# Substitutions in an antibody Fv against a bacterial response regulator

The target, a bacterial response regulator transcription factor or one domain of it: MVTLRAAGEQSERQQGGNQALIEPLSERELEVLQLVAAGLSNREISERLFLALSTVKGHNRNIYDKLQVQRRTEAIARARELGIL

The starting antibody Fv: VH: EVQLQESGPSLVKPSQTLSLTCSVTGDSSNIISWSWIRKFPGNKLEYMGYIMLLGNTNYHPSLKSRISITRDTSKNQHYLQLSSVTTEDTATYYCANLSRGYWGEGTLVTVSA VL: DIVLTQSPATLSVTPGDSVSLSCRASQSVRNELHWYQQKSHESPRLLIKYASTLQSGIPSRFSGSGSGTDFTLSINSVETEDFGMYFCQQGNRAIRTFGGGTKLEIK

Predicted structure:
């Protein structure tokens, strides 16, 4: 499930890039992504948001799938590229 | 436990900039986003936009050219500025965190000559 | 934008009646549909999150159901304190939207 972006796509960054995704991030996923980008571990996120660790991991999987990435650092970078962060 | 309180002028003239402050007190560690919502006469609610923990913002497209949401983390405050107001901007303005259902008391802003 | 259409616009009932309020989304919001109550001169009060999760402190006579595009808020045996406005709100997009509201009033 990896989609390569074509050269020259850098001009597509715009406010609300979440709406450009095939499936946008949910309200909860956006909050989790903020904490991921702030450097919190899954355990720290679960404690801060009062969510089960498994729920946080599920959110991360959904975030990665929607952003079409495999790794945490890729998720942060892609989200910044799209203006979601 | 967490309290949100809007403050600012209640009367603004057309063409001026509406400026509001939201002050957050209590333990706000689980607040990740800070939103502004307004309620027009006739009970219509409009989500205006947010600022998130890392400073990124997102605005309703109809307001994008006139709105700015900023924050001061040291004061635990966030701010709404809406430029070039008209009488159609008359509304009760709320600051909120929708994930937790926290809303301020709301402040009525009347735009009138 | 995702448009939320609430019906009916006004619902006149006698205390003790059971009622259902409808919210229809213009496209799927999955379960990211939330319900608020707002009484005159008060801030909105969150009743239900994620279509069906009753919030702490909300009476059990309130319940929510639905997914995708069709959602229902139900009130079993309406009490006099329940009269007021009810709004649905979608959280499936970063820019949230609200329904136009249903006014629950005494017959």

The site centered on the target's helical stretch from Glu27 to Ala37, with the loop before it (Glu23 to Ser26), Arg48, Leu49 and the chain's end contributing. The heavy chain covered most of the helix, while the light chain met the loop and Glu27.

Antibody residues carry H: or L: and are numbered sequentially along each chain; unprefixed residues belong to the target. Each round was compared with the parent sequence, the best design up to that point. All structures and outcomes here are a model's predictions, unverified by experiment.

## Round 1: H:Asn56Ser/L:Tyr50Thr

H:Asn56 hydrogen-bonded to Gln34 and the Ile84 backbone and packed against Leu85, while L:Tyr50 grazed Arg28. With this pair, the binder was predicted to bind about as well as before, and the parent sequence stayed.

H:Ser56 bonded to Gln14 instead, and L:Thr50 made no lasting contact. Elsewhere, H:Asn58 settled against Gln15 and L:Glu32 lost its bond to Ser26. Gains and losses may have cancelled.

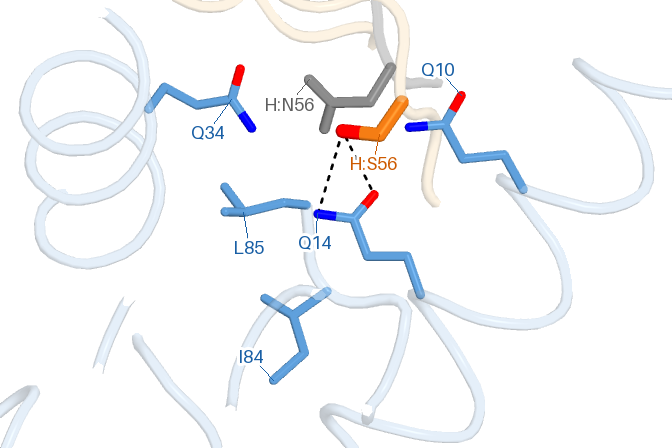
H:Asn56Ser near Gln14, Gln34, Ile84 and Leu85, with the old side chain gray, the new one orange and target residues blue. In every panel, a dashed line is a polar contact in that particular model; the text counts only contacts that most of the models share.

## Round 2: H:Asn56Arg/L:Arg30Tyr

H:Asn56 lay against Gln34, Ile84 and Leu85, and L:Arg30 formed a salt bridge with Glu23. When introduced into this binder, the pair severely impaired predicted binding and was dropped.

No reliable pose emerged. Tyrosine cannot supply the charge for that bridge, and arginine may have crowded position H:56, but this round could not separate the two.

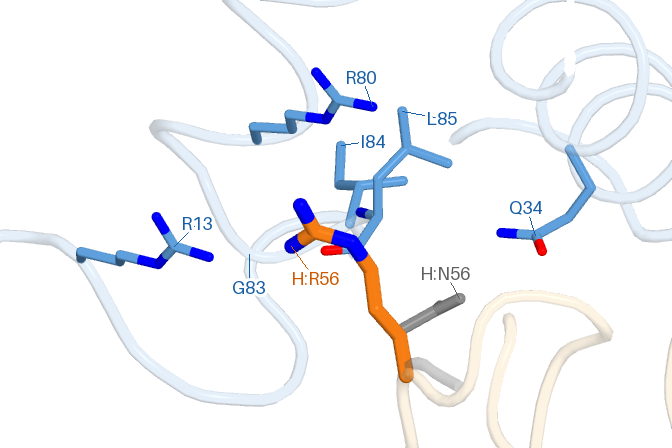
H:Asn56Arg overlaid on the parent's pose, near Gln34, Arg80, Ile84 and Leu85.

## Round 3: H:Asn30Gly/H:Arg100Glu

H:Asn30 brushed Arg48, Leu49 and Phe50, and H:Arg100 hydrogen-bonded to the Leu49 backbone. These substitutions improved predicted affinity, and the variant became the parent sequence.

H:Glu100 formed a salt bridge with Arg28, while H:Gly30 only skimmed Arg48 and Leu49. Swapping a positive charge for a negative one near a target arginine plausibly helped, although neither substitution was tested alone.

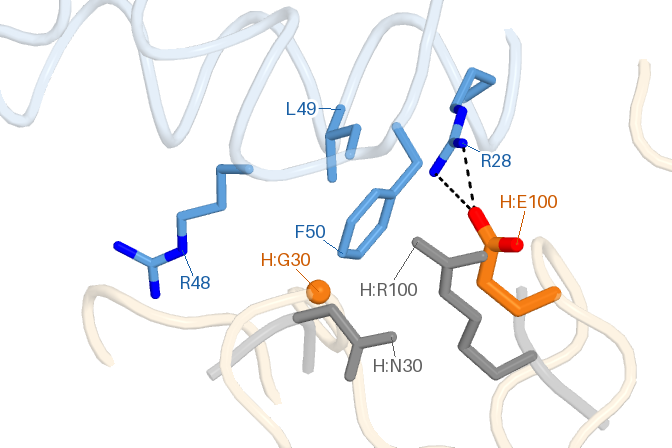
H:Arg100Glu and H:Asn30Gly with Arg28, Arg48, Leu49 and Phe50.

## Round 4: H:Leu98Glu/L:Arg93Leu

H:Leu98 made slight contact with Glu27, and L:Arg93 rested on Pro24. The call for this pair was that predicted binding fell sharply, so the parent sequence was kept.

The complex could not be modelled with confidence. Adding an acid near Glu27 and removing a base near an acidic surface could each have been unfavorable.

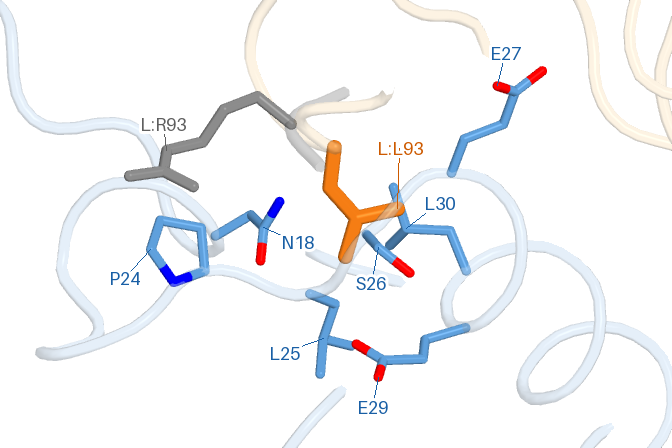
L:Arg93Leu overlaid on the parent's pose, near Pro24, Ser26, Glu27 and Glu29.

## Round 5: H:Leu53Thr/H:Glu100Trp

H:Leu53 lightly touched Gln34, Leu35 and Arg48, and H:Glu100 paired with Arg28. Modelled binding for this variant showed a large loss relative to the parent sequence, which stayed.

The binder's placement became uncertain. Tryptophan is bulky and cannot form the salt bridge, while the branched threonine may have disturbed the loop beside Gln34.

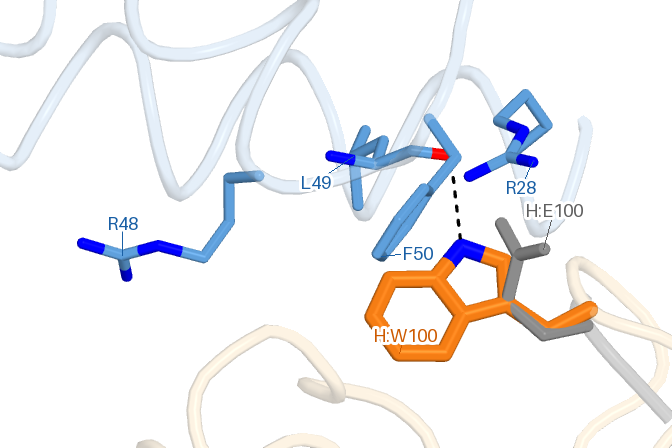
H:Glu100Trp with Arg28, Arg48, Leu49 and Phe50.

## Round 6: H:Ser33Lys/H:Tyr50Met

H:Ser33 packed against Glu31 and hydrogen-bonded to it, and H:Tyr50 grazed Leu30. As for this pair, the binder ended up far worse in predicted binding, and neither substitution was kept.

There was no dependable pose. Lysine complements glutamate in charge, but it may have been too long for a space that serine filled. Losing the aromatic ring at H:50 could also have mattered.

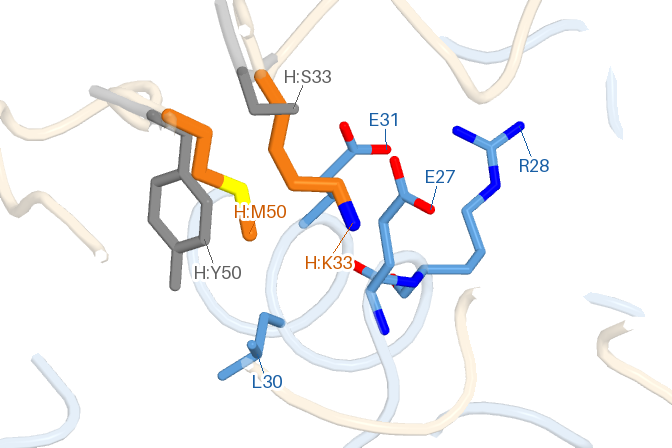
H:Ser33Lys and H:Tyr50Met overlaid on the parent's pose, with Glu27, Arg28, Leu30 and Glu31.

## Round 7: H:Ser29Arg/H:Asn97Leu

H:Ser29 bonded to Arg48 through its backbone, and H:Asn97 hydrogen-bonded to Glu31. Introducing these substitutions impaired predicted binding, so the parent sequence stood.

H:Arg29 retained the backbone bond, but H:Leu97 had no stable contact. The H:Ser99 backbone bond to Glu27 and the H:Glu100 bridge to Arg28 also disappeared. Removing a polar partner of Glu31 may have loosened the third heavy-chain loop, though placing arginine near Arg48 could have contributed.

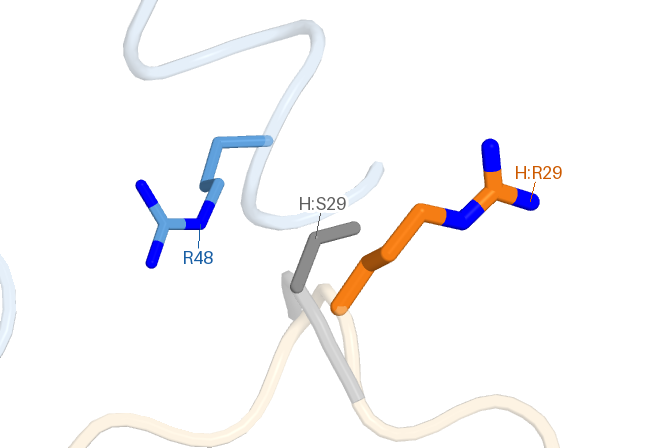
H:Ser29Arg beside Arg48.

## Round 8: H:Ser99Asn/L:Gly91Ala

H:Ser99 hydrogen-bonded to Glu27 and Glu31, and L:Gly91 made a backbone-to-backbone bond with Glu27. Predicted affinity was greatly weakened, and the pair was discarded.

The model found no convincing arrangement. Both substitutions enlarged small residues pressed close to Glu27, so crowding was a likely cause, at either position or both.

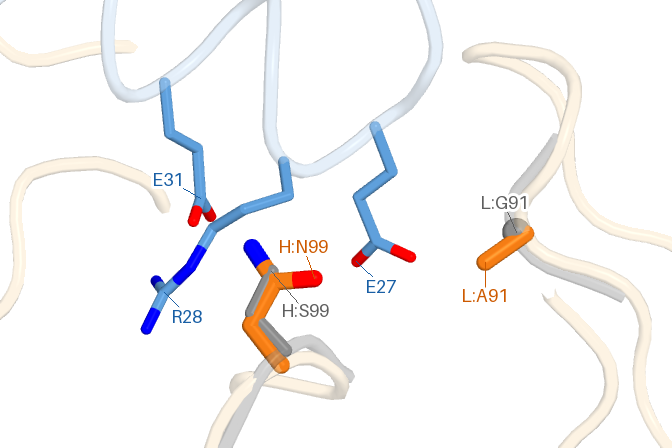
H:Ser99Asn and L:Gly91Ala overlaid on the parent's pose, with Glu27, Arg28 and Glu31.

## Round 9: L:Glu32Phe/L:Tyr50Leu

L:Glu32 hydrogen-bonded to Ser26, and L:Tyr50 sat at the edge of Arg28. Here the call was that modelled binding went far down, leaving the parent sequence in place.

No trustworthy pose was obtained. Round 1 had lost both the tyrosine and the Ser26 bond without a net penalty, so the shape of the incoming hydrophobic residues, perhaps phenylalanine's bulk, was the likelier problem.

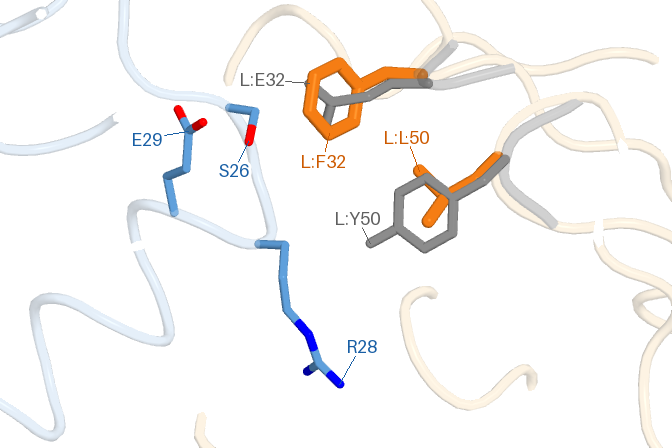
L:Glu32Phe and L:Tyr50Leu overlaid on the parent's pose, with Ser26, Arg28 and Glu29.

## Round 10: H:Gly30His/H:Ile32Thr

H:Gly30 skimmed Arg48 and Leu49, while H:Ile32 packed among Glu31, Gln34, Leu35 and Leu49. The result for this variant was a large predicted loss of binding, and it was set aside.

Its position on the target was poorly defined. The smaller, polar threonine probably covered the two leucines less well, although histidine's share in the loss was unknown.

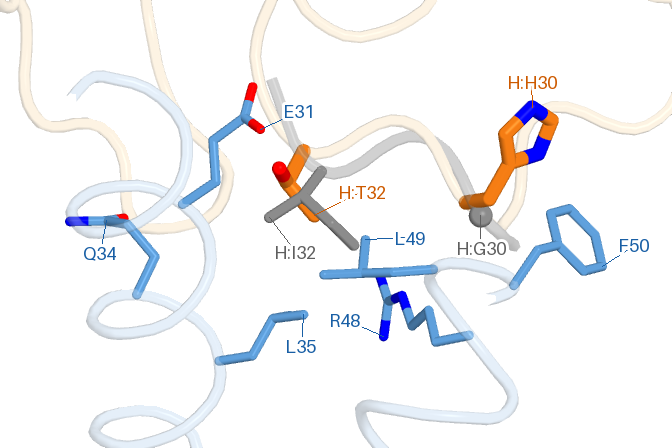
H:Ile32Thr and H:Gly30His with Glu31, Gln34, Leu35, Arg48, Leu49 and Phe50.

## Round 11: H:Asn56Asp

H:Asn56 now hydrogen-bonded to Gln34 and the backbone of Leu85, and packed against that leucine. With aspartate, the binder was expected to bind far worse, so asparagine stayed.

A reliable pose was lacking. Aspartate keeps asparagine's size but trades a hydrogen-bond donor for a negative charge, probably a poor match for backbone oxygens at the target's chain end. The neutral serine tolerated in round 1 fitted this reading.

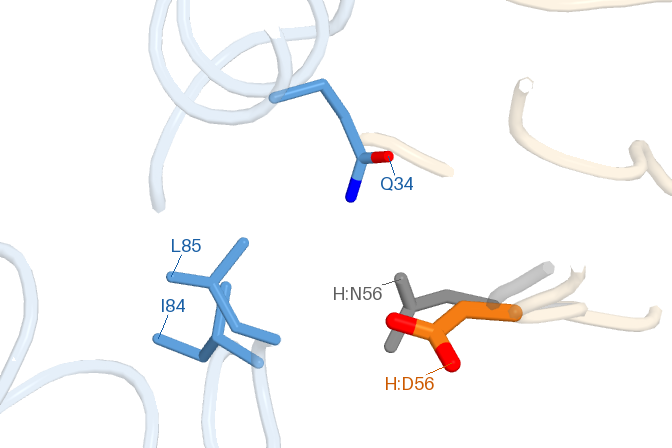
H:Asn56Asp overlaid on the parent's pose, with Gln34, Ile84 and Leu85.

## Round 12: L:Arg30Tyr

L:Arg30 formed its salt bridge with Glu23. Introduced alone, this substitution severely impaired predicted binding and was not kept.

Again the binder could not be placed confidently, suggesting that the charge pair anchored the light chain. This substitution could have accounted for round 2 by itself, leaving the effect of H:Asn56Arg unresolved.

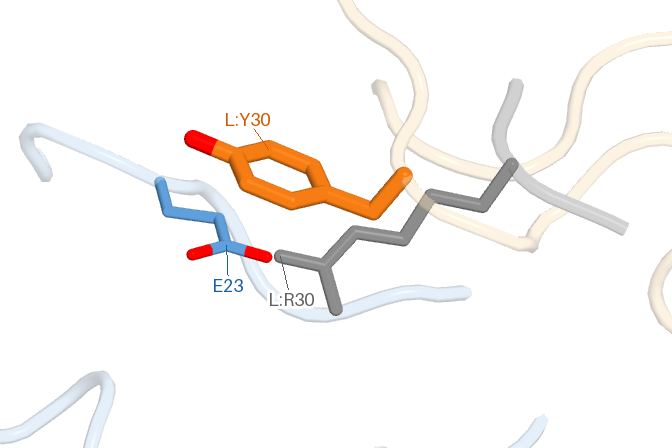
L:Arg30Tyr beside Glu23.

## Round 13: H:Ser33His

H:Ser33 lay against Glu31 and hydrogen-bonded to it. Histidine greatly weakened predicted affinity, and the parent sequence remained.

Yet H:His33 kept both interactions and added packing on Glu27, while H:Asn58 reached Gln15. The contacts did not explain the loss. Together with the lysine of round 6, the result hinted that larger side chains strained this position.

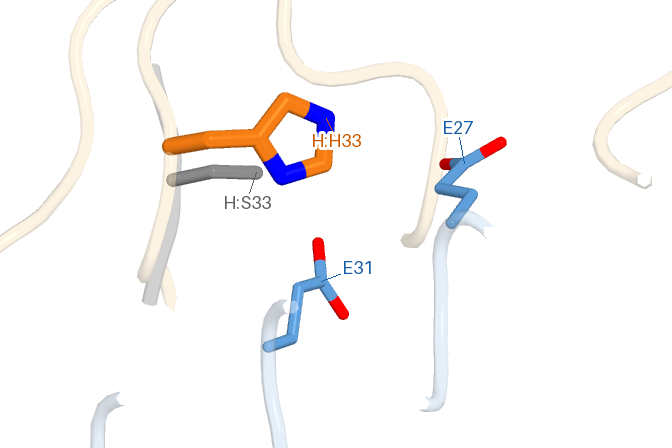
H:Ser33His with Glu27 and Glu31.

## Round 14: L:Arg96Gly

L:Arg96 packed against Glu27 and formed a salt bridge with it. The call for glycine was that predicted binding went up, making this variant the parent sequence.

L:Gly96 had no persistent contact, but the framework residue H:Tyr47 now packed against Glu27 and hydrogen-bonded to it. H:Ser99 lost its bonds to Glu27, and H:Glu100 lost its bridge to Arg28. Removing the long arginine may have let Glu27 settle better between the chains, outweighing the lost interactions.

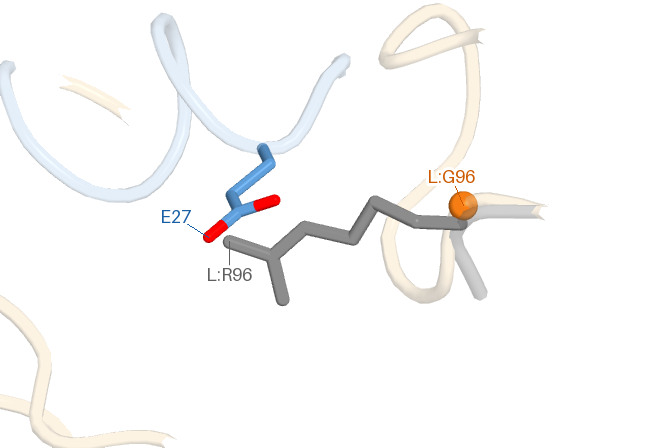
L:Arg96Gly beside Glu27.

## Round 15: H:Gly30Asn/L:Asn92Ser

H:Gly30 made glancing contact with Arg48 and Leu49, as L:Asn92 did with Pro24, Leu25 and Ser26. Modelled binding showed a gain over the parent sequence, and both substitutions were carried forward.

The restored H:Asn30 packed on Leu49 and Phe50, L:Ser92 kept the same light contacts, and the H:Glu100 bridge to Arg28 returned. Better packing may have helped, but the substitutions were not separated. The reversal also suggested that glutamate, more than glycine, had driven round 3.

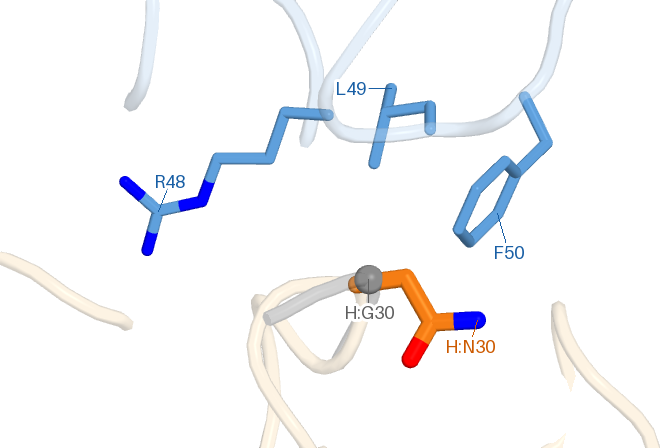
H:Gly30Asn with Arg48, Leu49 and Phe50.

## Round 16: H:Asn58Gly/L:Ser92Lys

H:Asn58 brushed Gln14, Gln15 and Leu30, and L:Ser92 brushed Pro24, Leu25 and Ser26. With this pair, the binder ended up much worse in predicted binding, and the parent sequence was retained.

H:Gly58 only grazed Gln15, and L:Lys92 only Ser26. Packing was lost between H:Asn30 and Leu49, and between Glu27 and both H:Tyr47 and H:Tyr50. A looser loop or the longer lysine may have shifted the whole interface.

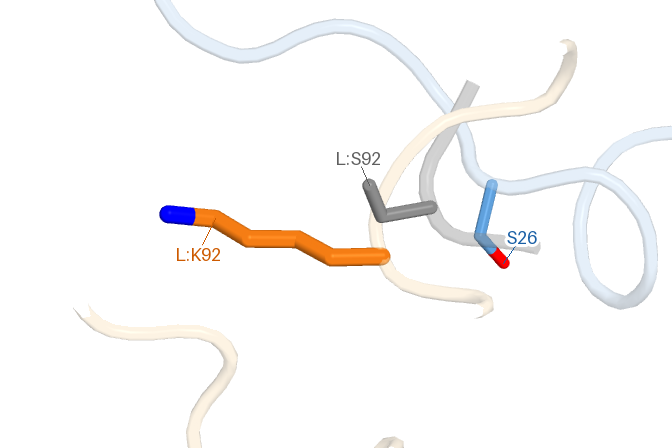
L:Ser92Lys beside Ser26.

## The final design and what the target wants

The best design was the variant from round 15: VH: EVQLQESGPSLVKPSQTLSLTCSVTGDSSNIISWSWIRKFPGNKLEYMGYIMLLGNTNYHPSLKSRISITRDTSKNQHYLQLSSVTTEDTATYYCANLSEGYWGEGTLVTVSA VL: DIVLTQSPATLSVTPGDSVSLSCRASQSVRNELHWYQQKSHESPRLLIKYASTLQSGIPSRFSGSGSGTDFTLSINSVETEDFGMYFCQQGSRAIGTFGGGTKLEIK

It differed from the start by H:Arg100Glu/L:Asn92Ser/L:Arg96Gly. It was predicted to bind far better, with a confidently modelled interface.

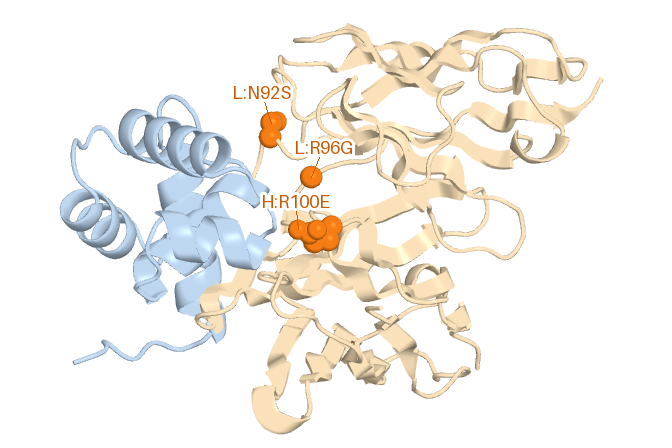
The final complex, with the target pale blue, the binder pale orange and side chains that differ from the start as orange spheres.

The predictions favored a close, largely uncharged fit around the target's two central glutamates. Glu27 was held by H:Tyr47, H:Tyr50 and the backbones of L:Gly91 and L:Arg93, with glycine preferred to arginine at L:96. Glu31 took hydrogen bonds from the small polar residues H:Ser33, H:Asn97 and H:Ser99.

On the flanks, the predictions favored complementary charges: arginine at L:30 for Glu23 and, less directly tested, glutamate at H:100 for Arg28. Hydrophobic H:Ile32 covered Leu35 and Leu49, H:Met52 covered Leu30, and H:Asn30 lay on Leu49 and Phe50. Gln34 was bonded by the backbones of H:Leu53 and H:Leu54 and by H:Asn56, a position that suited a small, neutral polar side chain.

The clearest things to avoid, each predicted from a single substitution, were aspartate at H:56, histidine at H:33 and tyrosine in place of L:Arg30. Paired substitutions also cautioned against enlarging H:Ser99, L:Gly91 or L:Ser92, making H:Ile32 polar, or putting hydrophobic residues at H:97, H:100 or L:32.